The target is a toxin from Leucobacter insecticola, and the sequence used here may represent a single domain of it.

Target sequence: MSPELHPSARKHYRRDRLDDEAVRYAATHIFNSRPLDDEDDPRRWLMVGSDPAGRLLELVMLIFDDGYEIIIHAMKARPQFIEEL

Starting design, a 68-residue minibinder: NKKEYDEYVIKLFKETFKGNVERFEKIISAIKSGSVSDEEGKELLKEFFDDLIAFFLAIIFFLKKLNQ

The site combines hydrophobic side chains (F31 and L56 on strands, I82 on a helix), accessible backbone groups and a basic patch (R17, R55, K76). In the starting design, binder helix 1 lies against target H29 to F31, S50, G54 and R55. Helix 2 covers target L56 and I82, while its E47 and D51 form salt bridges to the basic patch. All structures and binding effects described here are computed, not measured.

## Mutant 1: G19A

G19A is predicted to make the design a stronger binder. This helix 1 position grazes target P52, A53 and G54 both before and after, so contacts do not explain the gain. Alanine favors helices more than glycine does and may steady this segment. The mutation enters the working design, the best so far, on which each next mutant is built and judged.

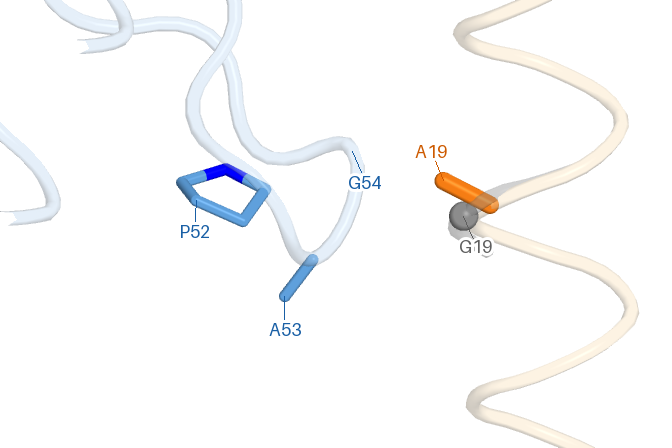
G19A beside target P52, A53 and G54, with the old side chain in gray, the new one in orange and target residues in blue. In every panel, a dashed line is a polar contact in that particular model; the text goes by what most predictions agree on, which may be fewer bonds.

## Mutant 2: F55W/F62P

The main point about F55W/F62P is that it greatly weakens the predicted interaction. In helix 2 of the working design, F55 rests on target L56, while F62 now has no consistent contact. The mutant cannot be placed reliably on the target. Proline may disrupt the helix and tryptophan may crowd the interface, but their effects cannot be separated. Both are discarded.

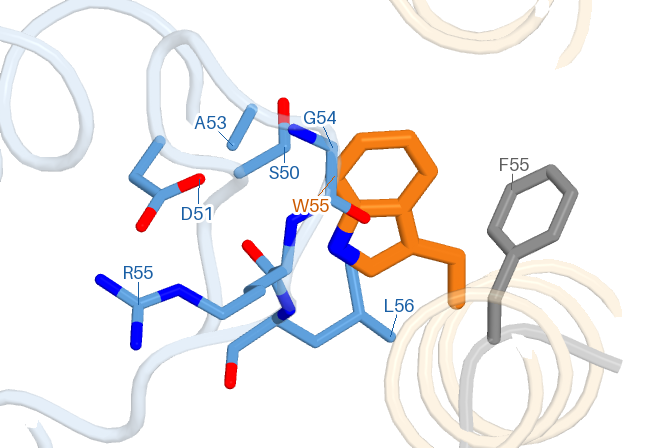
F55W, superimposed on the earlier design's pose, near target S50, G54, R55 and L56.

## Mutant 3: R23N

For R23N, predicted binding is lower. The helix 1 arginine lies against target R55 despite their shared charge, whereas the shorter asparagine only brushes target A53. The lost packing probably outweighs any relief from repulsion, and R23 stays.

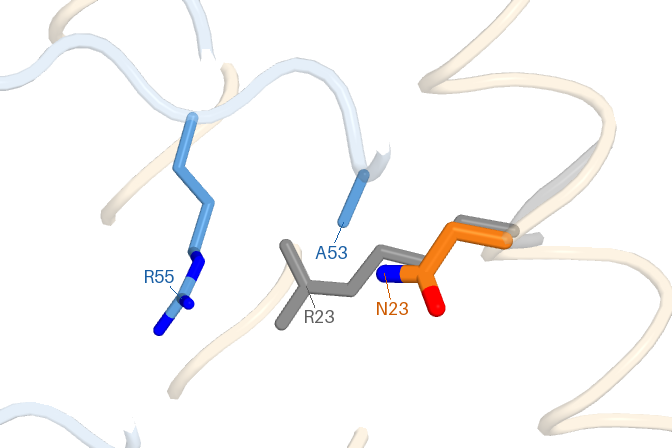
R23N with target A53 and R55.

## Mutant 4: L44M

Within helix 2, L44M leaves predicted affinity essentially unaltered. Leucine just reaches target R17, and methionine has no lasting contact, suggesting a peripheral position. Binder F62 gains packing against target V48 without evident benefit. The mutation is not kept.

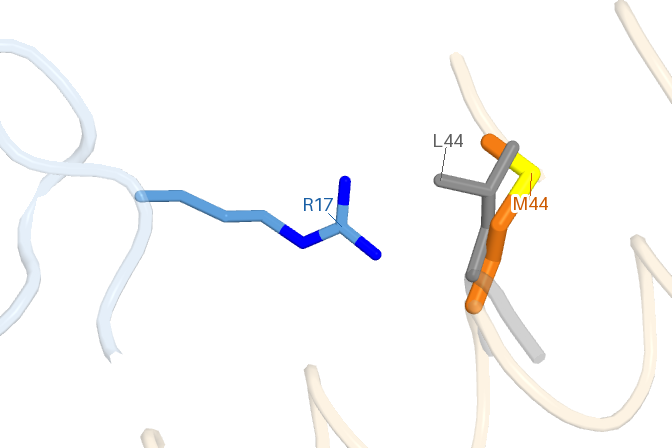
L44M near target R17.

## Mutant 5: K65N

K65N yields an about equally good binder in the model. The helix 2 lysine contacts target N32 and hydrogen-bonds to the L85 backbone, while asparagine retains only a light touch on N32. New packing of binder F62 against target V48 and L85 may compensate. The working design keeps K65.

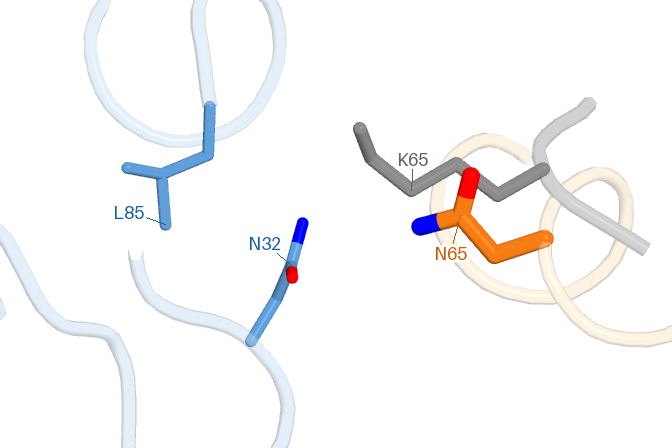
K65N with target N32 and L85.

## Mutant 6: L44E

L44E has little effect on the computed interaction. Glutamate could in principle pair with target R17, which leucine grazes, but it forms no persistent contact. Binder F62 again picks up target V48. A nearby opposite charge does not guarantee a salt bridge, and L44 remains.

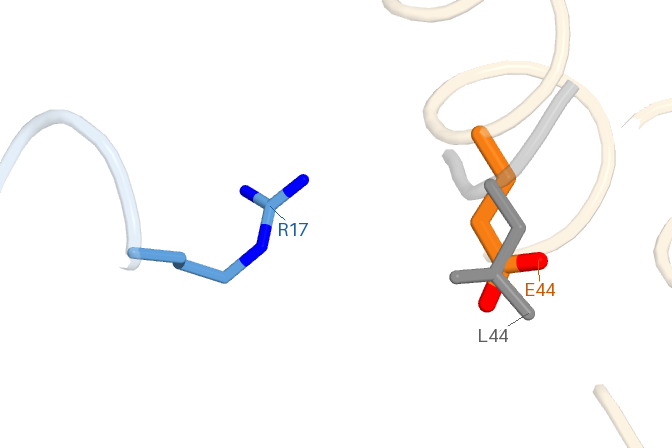
L44E near target R17.

## Mutant 7: Y8R

For Y8R, modelled binding is steady. Tyrosine and arginine both hydrogen-bond from helix 1 to the backbone of target I30, suggesting that either long donor can serve. The contact between binder F62 and target V48 also appears. Y8 is retained.

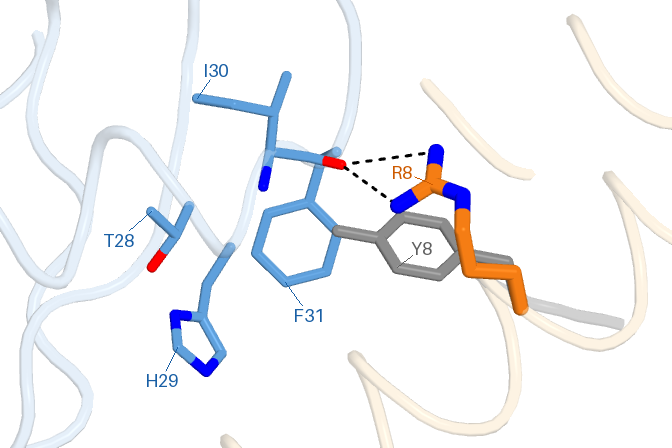
Y8R alongside target T28, H29, I30 and F31.

## Mutant 8: F55S

The F55S change decreases predicted affinity. Phenylalanine covers target L56, whereas the small, polar serine only skims G54 and L56. Elsewhere, binder T16 and L57 lose packing against target F31 and P79, respectively, while binder A19 and F62 gain it against A53 and V48. Reduced hydrophobic coverage is a plausible cause, and the mutation is dropped.

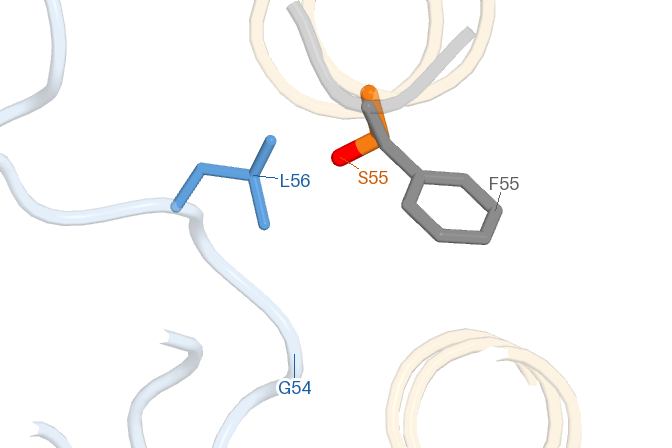
F55S with target G54 and L56.

## Mutant 9: F61L

F61L gives a stronger predicted binder. Leucine preserves the contacts that phenylalanine makes from helix 2 to target I82 and E83, and binder L57, one turn away, now engages both as well. The smaller side chain may let the binder and target helices fit more closely. F61L joins G19A in the working design.

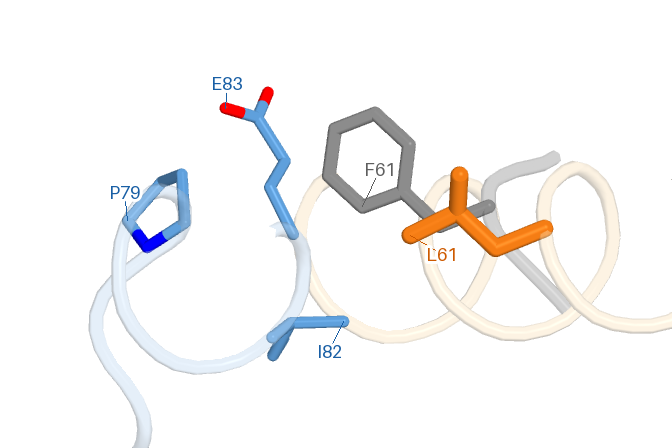
F61L facing target P79, I82 and E83.

## Mutant 10: A58L

A58L leaves the predicted interaction much as it is. Alanine in helix 2 lightly touches target L56 and I82, while leucine packs against both and against F31. There appears to be room for bulk, but the added contacts bring no clear gain, and A58 stays.

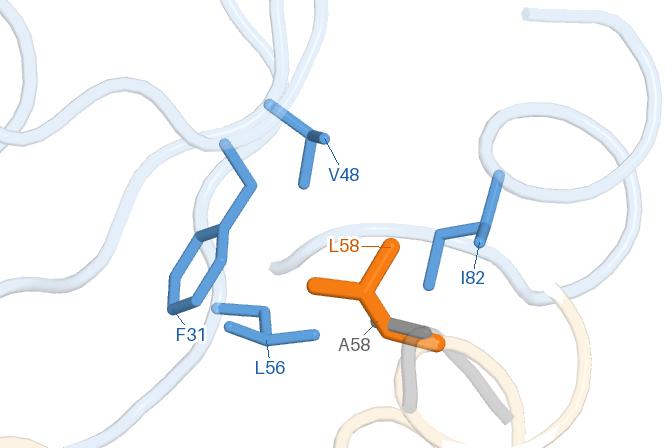
A58L among target F31, V48, L56 and I82.

## Mutant 11: F13M

For F13M, computed binding is about level. Methionine takes over the packing of this helix 1 residue against target F31, which binder F55 now also contacts. An aromatic ring therefore seems dispensable at position 13. The mutation is not carried forward.

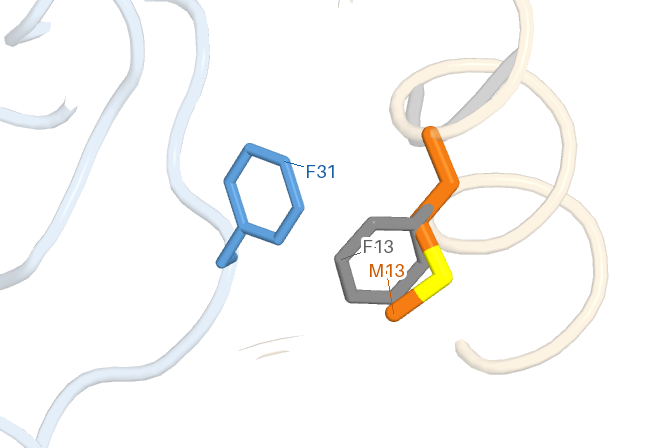
F13M against target F31.

## Mutant 12: A58M/K65L

Within helix 2, A58M/K65L does not appreciably alter predicted affinity. Methionine trades alanine's faint contacts for packing against target F31 and L56, while leucine loses lysine's now marginal contacts with target N32 and L85. Binder Y8 and A54 also settle against target I30 and L56, respectively. The two effects may be small or may cancel, and neither mutation is kept.

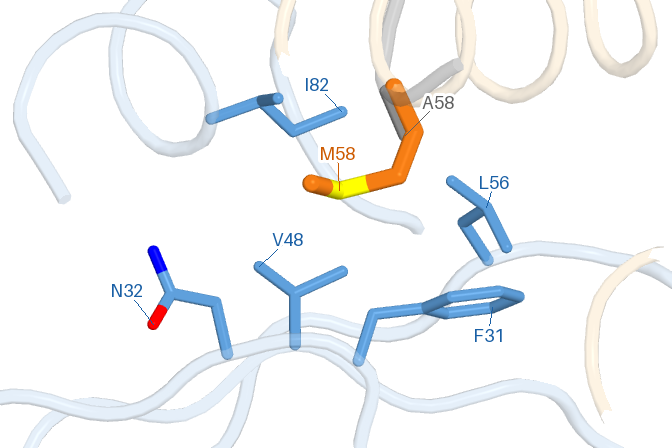
A58M among target F31, N32, V48, L56 and I82.

## Mutant 13: A58N

A58N is expected to leave the design a comparable binder. Unlike alanine, asparagine sits firmly against target F31, L56 and I82, although binder F55 loses its packing on L56. Position 58 thus appears to tolerate even a polar side chain. The working design is unchanged.

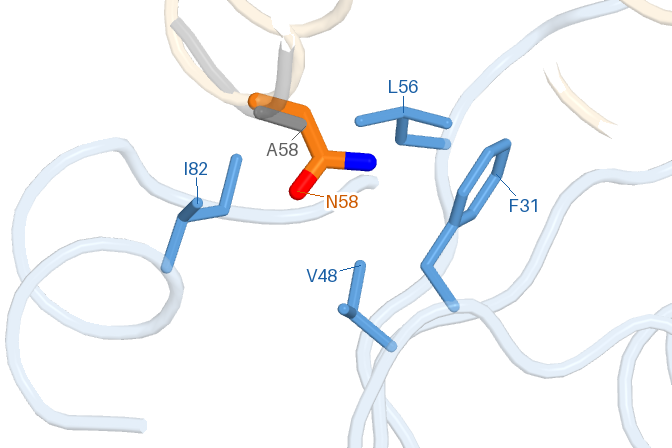
A58N among target F31, V48, L56 and I82.

## Mutant 14: A19L/E47D

Taken together, A19L/E47D hardly affects the modelled interaction. Leucine rests on target G54, which alanine only grazes. In helix 2, glutamate bridges target R17 and K76, but the shorter aspartate pairs with R17 alone. Added packing may offset the lost bridge, though neither mutation is tested singly. Both are set aside.

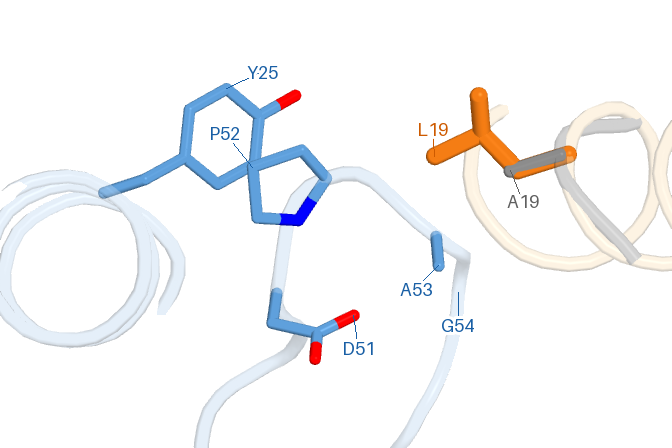
A19L near target Y25, D51, P52, A53 and G54.

## Mutant 15: R23Y

For R23Y, predicted binding falls. Tyrosine removes a positive charge close to target R17, but lies against A53 instead of R55. Binder L57 loses its packing on target E83, while binder K65 regains its bond to the L85 backbone. As with asparagine, leaving R55 may be the cost, and arginine is retained.

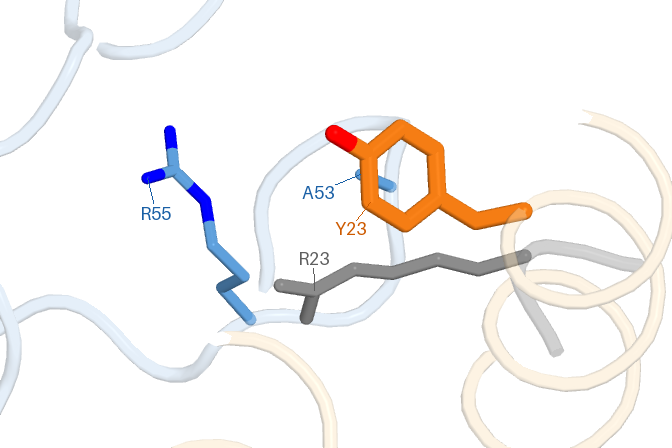
R23Y with target A53 and R55.

## Mutant 16: L12Y

Within helix 1, L12Y reduces computed affinity. Leucine nests against target H29, I30 and F31. Tyrosine gives up I30 and hydrogen-bonds to the T28 backbone, while binder V9 gains contact with F31. The new bond apparently cannot replace leucine's fit, and L12 stays.

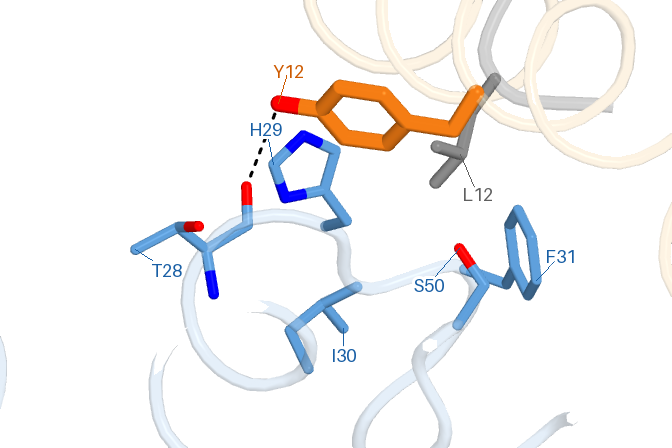
L12Y beside target T28, H29, I30, F31 and S50.

## Mutant 17: F13H/A54Y

F13H/A54Y produces a weaker predicted binder. Histidine still meets target F31 but is more polar than phenylalanine. In helix 2, tyrosine exchanges alanine's light contacts with target L56, A77 and I82 for packing on P79. Binder F55 and L57 lose packing against target L56 and E83, respectively, although binder K65 bonds to the L85 backbone. Either polarity or bulk could be responsible, and both mutations are dropped.

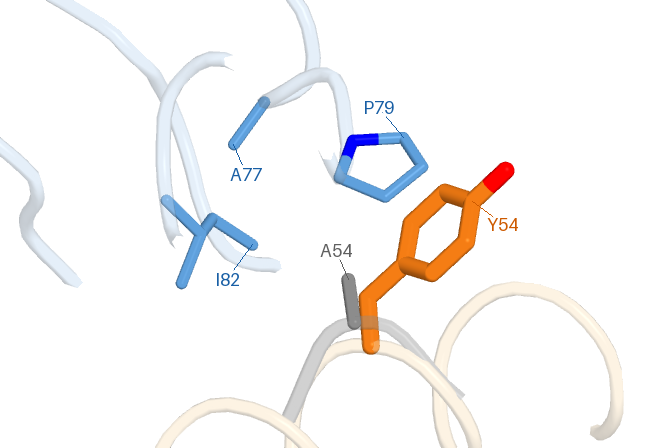
A54Y near target A77, P79 and I82.

## Mutant 18: Y5Q/F13I

The effect of Y5Q/F13I is to strengthen the predicted interaction. In helix 1, glutamine loses tyrosine's hydrogen bond to the target F31 backbone and only brushes I30, while isoleucine maintains phenylalanine's packing on F31. Binder F55 gains contact with F31, and binder T16 loses packing on target S50. A better fit around F31 is possible, but F13M produces the same F55 contact without benefit, so the cause is unresolved. Both mutations are adopted.

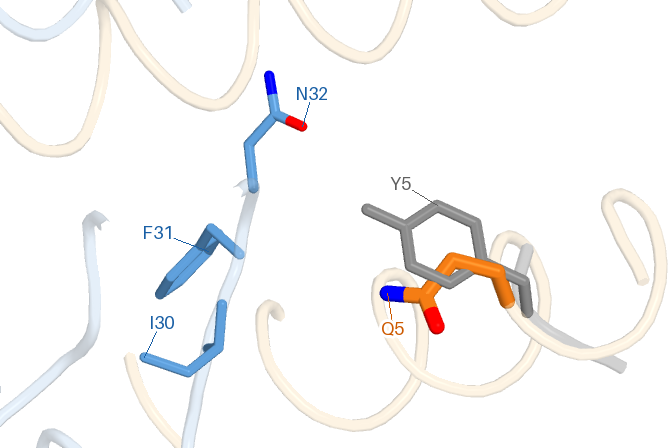
Y5Q near target I30, F31 and N32.

## Final design and target preferences

The best design carries Y5Q/F13I/G19A/F61L. It is predicted to bind far better than the starting design, and its interface is modelled with confidence.

Final sequence: NKKEQDEYVIKLIKETFKANVERFEKIISAIKSGSVSDEEGKELLKEFFDDLIAFFLAIILFLKKLNQ

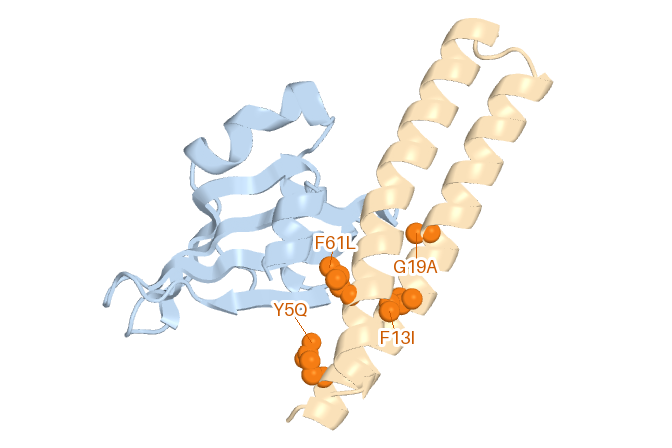
The final complex, with the target in pale blue, the binder in pale orange and the Y5Q/F13I/G19A/F61L side chains as orange spheres.

The predictions favor hydrophobic coverage of target F31 by binder V9, L12, I13 and F55, with F55 also covering L56, and leucines at binder positions 57 and 61 against target I82 and E83. Around this core, hydrogen-bonding side chains at binder Y8, N20 and K65 reach the backbones of target T28, G54 and L85, respectively, and binder T16 bonds to target S50. Acidic E47 and D51 complement the target's basic patch, a long arginine at binder position 23 lies against target R55, and alanine is preferred to glycine at position 19.

Binder positions 8, 44, 58 and 65 tolerate the substitutions tried without clear gain. The predictions disfavor serine at 55, tyrosine at 12, and asparagine or tyrosine at 23. They also argue against F13H/A54Y and, most strongly, F55W/F62P, which combines extra bulk in the core with a proline in helix 2.